# Editing an antibody Fv against MqsR

The target is the bacterial motility quorum-sensing regulator MqsR.

Target sequence: MTEKRKPTYDIDAVKAVFSTVEKLNVTGSALRGAASLGFGRNEIVATIQTIERRHFYKSMTSFADHRVWQDVYHVPSEQGALYVKFTADAVTEFLLLSFKEKGDD

Starting Fv, numbered sequentially along each chain: VH: EVKLQESGGGLVQPGGSMKLSCVASGFTFSDFDMSWVRQSPEKGLEWVAEIQSGGKNPATHYAESVKGKFIISRDDSKSRLYLQMNSLRAEDTGIYYCVLEFFNGGFFDYWGQGTSVTVSS VL: DIQLTQSPAFMAASPGEKVTITCSVSSSVKNNSIHWYQQKSETSPKPWIYGTSKLVSGVPVRFSGSGSGTSYSLTISSMEAEDAATYYCQQGFDGLPTFGGGTKLEIK

Co-folded model of the target and the binder:
Amino acid sequence: MTEKRKPTYDIDAVKAVFSTVEKLNVTGSALRGAASLGFGRNEIVATIQTIERRHFYKSMTSFADHRVWQDVYHVPSEQGALYVKFTADAVTEFLLLSFKEKGDD
Amino acid sequence: EVKLQESGGGLVQPGGSMKLSCVASGFTFSDFDMSWVRQSPEKGLEWVAEIQSGGKNPATHYAESVKGKFIISRDDSKSRLYLQMNSLRAEDTGIYYCVLEFFNGGFFDYWGQGTSVTVSS
Amino acid sequence: DIQLTQSPAFMAASPGEKVTITCSVSSSVKNNSIHWYQQKSETSPKPWIYGTSKLVSGVPVRFSGSGSGTSYSLTISSMEAEDAATYYCQQGFDGLPTFGGGTKLEIK
Repeated sequence: MTEKRKPTYDIDAVKAVFSTVEKLNVTGSALRGAASLGFGRNEIVATIQTIERRHFYKSMTSFADHRVWQDVYHVPSEQGALYVKFTADAVTEFLLLSFKEKGDD
Repeated sequence: EVKLQESGGGLVQPGGSMKLSCVASGFTFSDFDMSWVRQSPEKGLEWVAEIQSGGKNPATHYAESVKGKFIISRDDSKSRLYLQMNSLRAEDTGIYYCVLEFFNGGFFDYWGQGTSVTVSS
Repeated sequence: DIQLTQSPAFMAASPGEKVTITCSVSSSVKNNSIHWYQQKSETSPKPWIYGTSKLVSGVPVRFSGSGSGTSYSLTISSMEAEDAATYYCQQGFDGLPTFGGGTKLEIK
């Protein structure tokens, strides 16, 4: 696995794509994580709109396909710090991969 | 290098219990969701349970066929994933794999070698 | 839950033949994302194709994946002996993860 400390994706572009429930492209895994915190799609969209560049944690890829990067943000919320992860998608521009409570460390 | 190694399988009588373990290395275990997938000749591959990373109370989810019988858990300090299996029946027989979902897109990027569970009288 | 139906369940192909294995999905999946695994006897499944069409690193280029909506396929352009295996499709984007029943591919 490879990591870097610079975002791969423009957070403002991500926020523009994820600006409404209808435009939210999200995995079952991310929806399940959000639901465990009491967050539905509306709360996910609202939370994404609060993301700032300073919340960026890391970008990472895998040896399965080193050309595909995932950006991770640690986002403050009423439920504590969140682990929010997304990647590029050829069909929907961006795909939300994770939305869950941030672990320690 | 990511490594996943299962243990704890074996022979058990119907109605019995068994606890599977998986030790992980080569990645920050506490950052990743983990699952168990099982395989039998009759049913092929079947997702069993997931435990998400994060927080004090990581979310867990189960296949309907094992809900109420199996308990997935993790110990992040030891980089271990567990599956407590109770009220075992013949249809629970199979090879149980520890799997990692690195992309969180429902793709299982890394698989252990599996541990065999046989439920037989 | 999303049901995946693979066909055929079994097939054999001669060296050099084109092979197509299909995966039918009970309803359209988001992002057209179907994943494929190769499994040889006495080994664990290997990740093979992800995101419908992207080859996992090290997978021979004779393999390809395609599809959209409710119909997806794995294709081998020219069968080789080492391609004899069981292939599984899987979805994980919509609800809980589910697998197809597998296609056992043998060499003639």

All structures here, and all verdicts on whether binding rises, falls or holds, are computed rather than measured.

## Step 1: heavy G54L

Let's start with G54L in CDR-H2, where heavy Gly54 grazes target Glu101, Lys102 and Gly103. The edit is predicted to hurt binding. The leucine reaches target Tyr83, but heavy Asn104 loses target Leu97, so the added bulk may disturb the fit elsewhere.

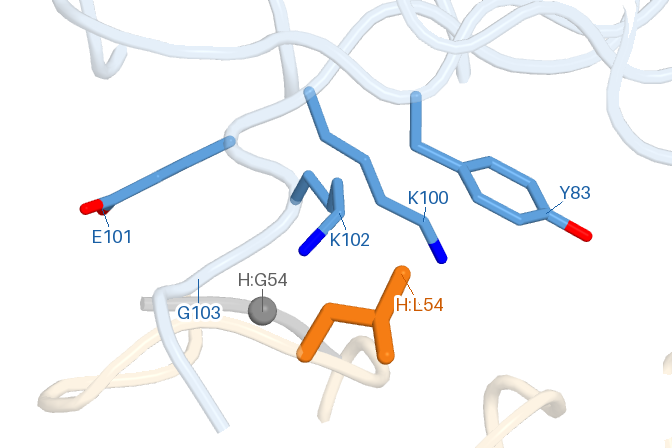
Heavy G54L with target Tyr83 and Lys100 to Gly103; old side chains are gray, new ones orange and target residues blue. Here and below, any dashes link polar atoms that lie close in one sampled model; the discussion ignores those that don't recur across predictions.

## Step 2: heavy S53H

Next door, heavy Ser53 hydrogen-bonds to target Lys100. When introduced here, S53H impairs modelled binding. Histidine keeps the bond and leans against target Tyr83 and Lys100, so the contacts don't explain the decline.

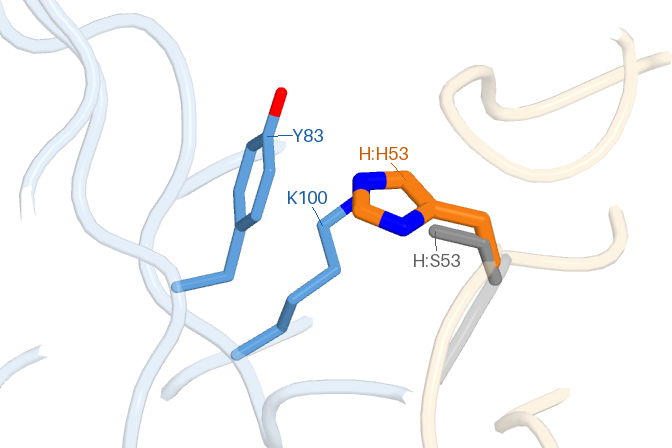
Heavy S53H with target Tyr83 and Lys100.

## Step 3: heavy G105P

G105P modifies CDR-H3, where heavy Gly105 skims target Thr27 and Leu97. Predicted affinity rises, and this variant becomes the template. The pose shifts and proline settles against target Leu97, while heavy Phe102, Asn104 and Tyr110 lose target Ser62, Leu97 and Phe63, respectively. A stiffer loop with a nonpolar ring facing the leucine probably outweighs those losses.

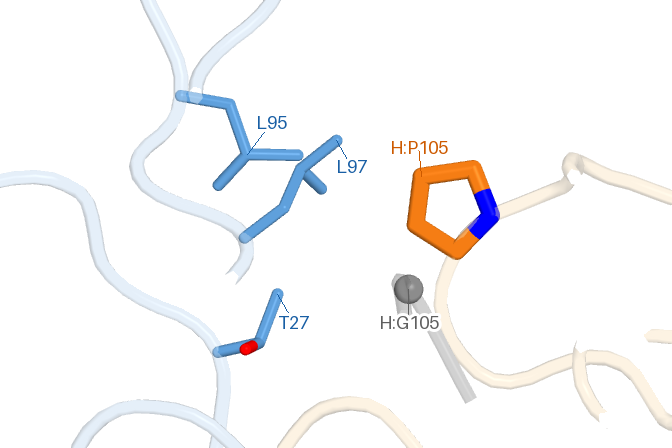
Heavy G105P with target Thr27, Leu95 and Leu97.

## Step 4: heavy D31N

The next variant is D31N in CDR-H1. Heavy Asp31 initially formed a salt bridge with target Lys58, but now only brushes it and Lys100. Computed binding is far weaker than the template's, and no reliable pose emerges. Asparagine is similar in shape but neutral, which suggests that charge matters near these lysines even without close contact.

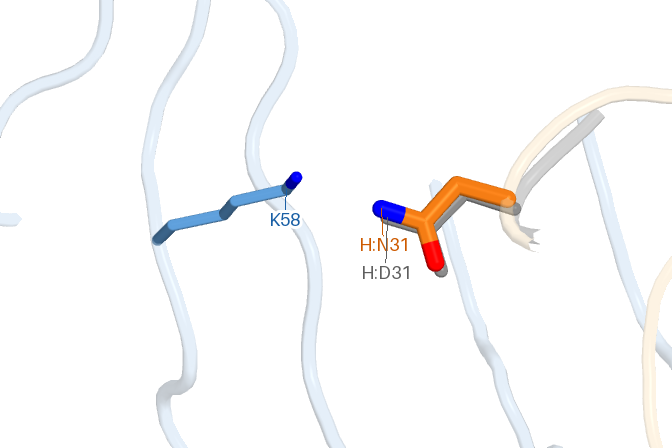
Heavy D31N, overlaid on the template's pose, with target Lys58.

## Step 5: light G95P

In CDR-L3, the backbone of light Gly95 hydrogen-bonds to target Arg32. Following G95P, the Fv is expected to bind much more weakly. Its position on the target becomes uncertain. Proline restricts backbone angles and lacks an amide hydrogen, and either could upset this loop.

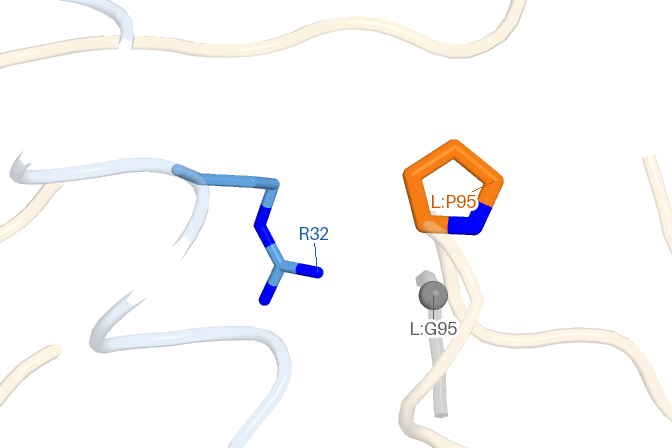
Light G95P with target Arg32.

## Step 6: light F93K

Now consider F93K. Light Phe93, in the same loop, rests against target Leu95 and makes a backbone-to-backbone hydrogen bond with target Gly28. The edit badly hurts predicted binding, leaving no trustworthy pose. A charged side chain is probably costly to bury beside that leucine.

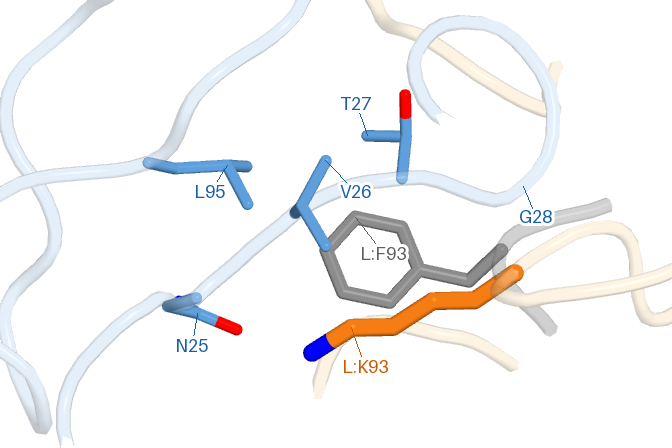
Light F93K, overlaid on the template's pose, with target Asn25 to Gly28 and Leu95.

## Step 7: heavy F32R

Heavy Phe32 in CDR-H1 lies against target Met1. Introducing F32R severely impairs modelled binding. No dependable pose is found, perhaps because arginine brings positive charge to a spot with methionines and a lysine nearby.

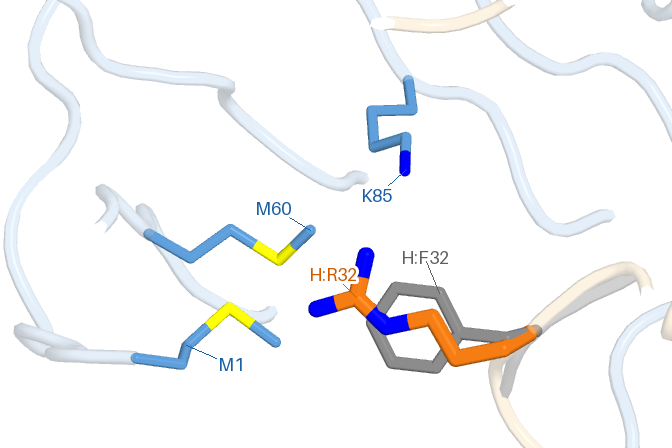
Heavy F32R, overlaid on the template's pose, with target Met1, Met60 and Lys85.

## Step 8: light L96Y

L96Y modifies CDR-L3, where light Leu96 leans on target Arg32. Predicted affinity holds about steady, and the template stays. Tyrosine makes the same contact, so either an aliphatic or an aromatic side chain seems to serve beside this arginine.

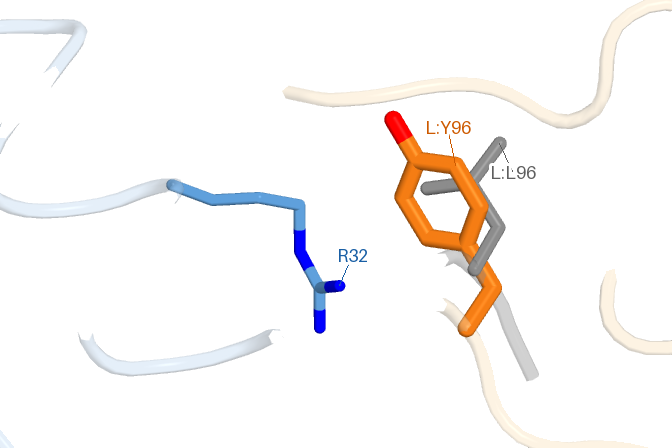
Light L96Y with target Arg32.

## Step 9: heavy Q52F

Next comes Q52F in CDR-H2, where heavy Gln52 hydrogen-bonds to the backbone of target Ser29. Computed binding is stronger than the template's, so the edit is carried forward.

The ring gives up that bond and fits against target Gly33 and Lys100. Elsewhere, heavy His61 gains a hydrogen bond to target Ser36, and light Lys54 a salt bridge to target Asp65. Glycine leaves an open patch on the target's helix, which a flat ring likely covers better than an amide does.

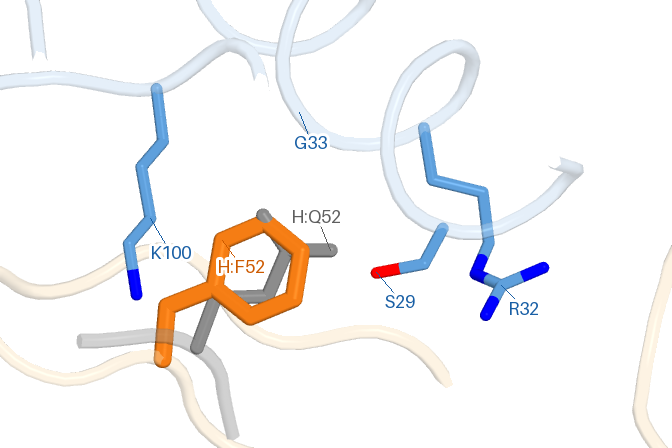
Heavy Q52F with target Ser29, Arg32, Gly33 and Lys100.

## Step 10: heavy D33E

Heavy Asp33 in CDR-H1 forms a salt bridge with target Lys100. Following D33E, the Fv is expected to bind more weakly.

Glutamate keeps the bridge and hydrogen-bonds to target Ser29. Heavy Asp31 engages target Lys58 and Lys100, and heavy Phe52 reaches target Arg32, but the heavy His61 and light Lys54 bonds from step 9 vanish. The longer acid may nudge the Fv into a less favorable seat.

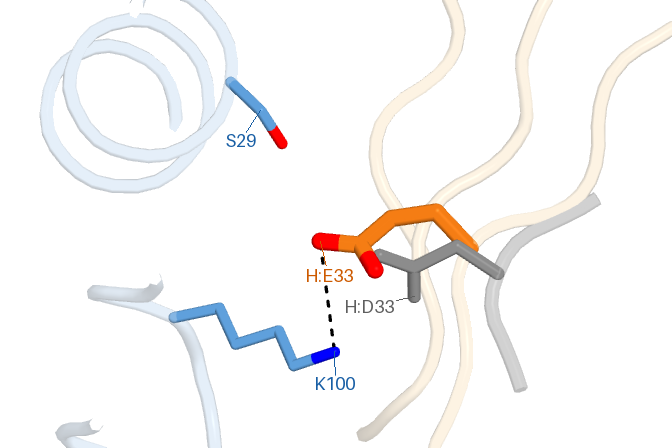
Heavy D33E with target Ser29 and Lys100.

## Step 11: heavy G55H

Let's turn to G55H in CDR-H2, where heavy Gly55 just reaches target Gly103. Predicted binding is essentially unchanged, and the edit is not kept. Histidine touches and hydrogen-bonds to target Glu101 and Asp104, while light Lys54 nestles closer to target Asp65. The histidine's partners lie in the target's C-terminal tail, where exposure to water may make new bonds worth little.

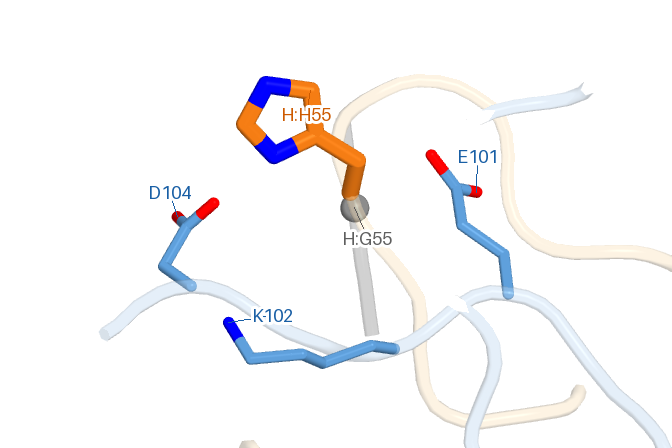
Heavy G55H with target Glu101, Lys102 and Asp104.

## Step 12: heavy F52N

Heavy Phe52 now covers target Gly33 and Lys100. Introducing F52N sharply reduces modelled binding, and the pose becomes unreliable. Asparagine probably offers neither the ring's surface nor the reach of the original glutamine.

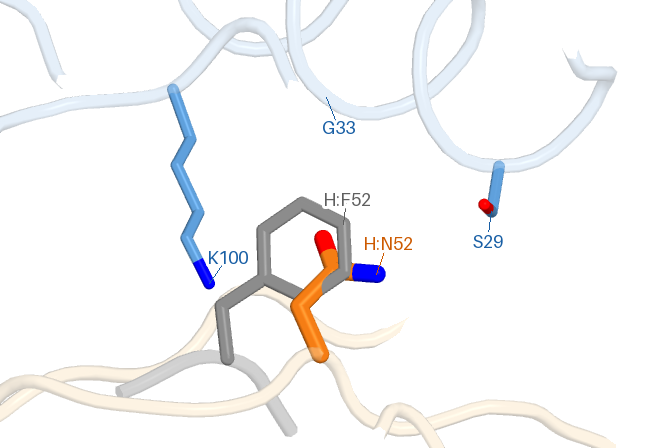
Heavy F52N with target Ser29, Gly33 and Lys100.

## Step 13: heavy F32L

F32L revisits heavy Phe32, still against target Met1. Predicted affinity stays about level, and the template is retained. Leucine makes no lasting target contact, so the Met1 contact looks dispensable. Arginine's penalty in step 7 more likely came from its charge or length.

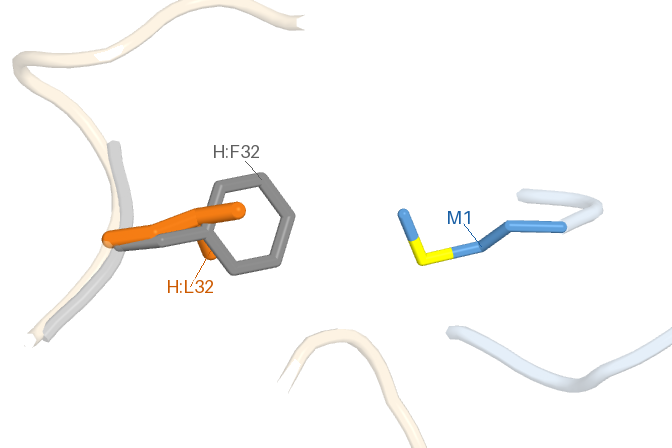
Heavy F32L with target Met1.

## Step 14: light G95Q

The G95Q variant alters light Gly95, whose backbone still bonds to target Arg32. Computed binding is on par with the template's, and glycine stays.

Glutamine only grazes the arginine, and the light Lys54 salt bridge goes. In exchange, heavy Asp31 pairs with target Lys58, and heavy Phe52 meets target Ser29 and Arg32. With the backbone bond apparently expendable, proline's problem in step 5 was probably loop shape.

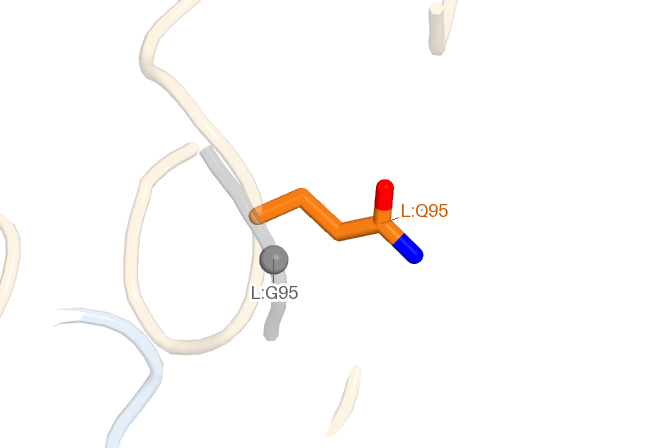
Light G95Q, with no target residue close enough to draw.

## Step 15: heavy A59Y

Heavy Ala59 in CDR-H2 lightly touches target Ser36. Following A59Y, the Fv is expected to bind far more weakly. Yet tyrosine hydrogen-bonds to the backbone of target Ser36 and presses against Ser36 and Leu37. These contacts don't account for the drop, though crowding is possible.

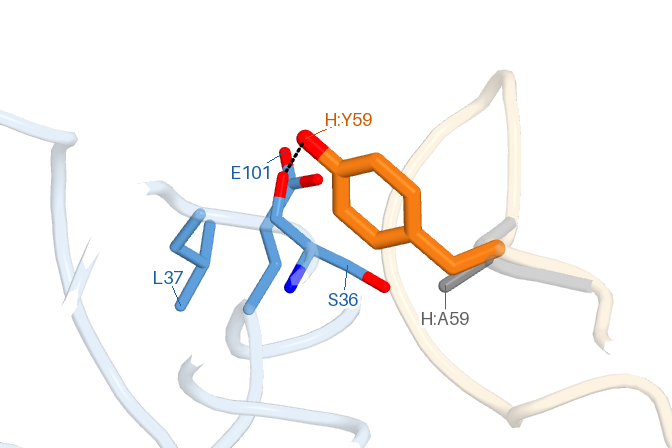
Heavy A59Y with target Ser36, Leu37 and Glu101.

## Step 16: light F93L

Consider F93L. Light Phe93 here touches target Thr27 and Leu95 and keeps its backbone bond to target Gly28. The edit helps predicted binding and joins the template.

Leucine retains the Thr27 and Gly28 contacts but lets go of Leu95, while light Asn31 gains a hydrogen bond to target Asp89. Unlike lysine it is nonpolar, and its smaller size may let the light chain sit more snugly.

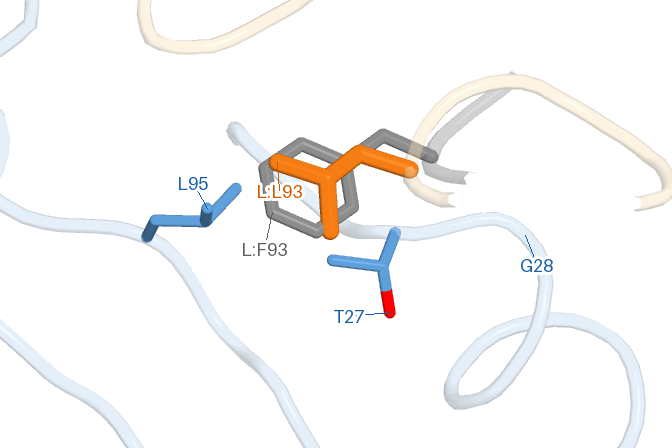
Light F93L with target Thr27, Gly28 and Leu95.

## The resulting Fv

The best design carries heavy Q52F, heavy G105P and light F93L. It is predicted to bind far better than the starting Fv, with a confidently modelled interface.

Final sequence: VH: EVKLQESGGGLVQPGGSMKLSCVASGFTFSDFDMSWVRQSPEKGLEWVAEIFSGGKNPATHYAESVKGKFIISRDDSKSRLYLQMNSLRAEDTGIYYCVLEFFNPGFFDYWGQGTSVTVSS VL: DIQLTQSPAFMAASPGEKVTITCSVSSSVKNNSIHWYQQKSETSPKPWIYGTSKLVSGVPVRFSGSGSGTSYSLTISSMEAEDAATYYCQQGLDGLPTFGGGTKLEIK

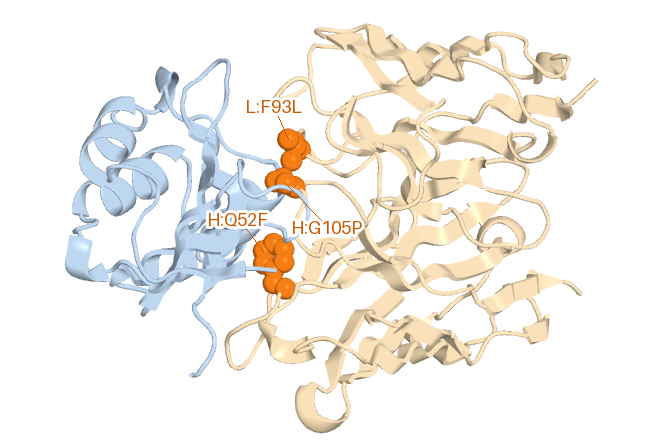
The final complex, with the target pale blue, the Fv pale orange and side chains that differ from the start as orange spheres.

## What MqsR wants from a binder

The predictions favor well-fitted nonpolar side chains: an aromatic ring at heavy 52 over target Gly33 and Lys100, proline at heavy 105 against target Leu97, and leucine at light 93 beside target Thr27. Heavy Phe103, never edited, spans target Met1, Met60 to Ser62 and Gln70.

They also favor acids facing the target's basic residues. Heavy Asp33 holds target Lys100 with help from heavy Ser53, and heavy Asp31 is preferred to its neutral amide. Target Arg32 pairs with heavy Glu50 and is flanked by heavy His61 and light 96, where leucine or tyrosine serves. Heavy 32 accepts phenylalanine or leucine.

The predictions argue against positive charge at heavy 32 or light 93, proline at light 95, asparagine at heavy 52, a longer acid at heavy 33, and bulky replacements at heavy 53, 54 or 59. Extra contacts alone are a poor guide to predicted binding on this surface.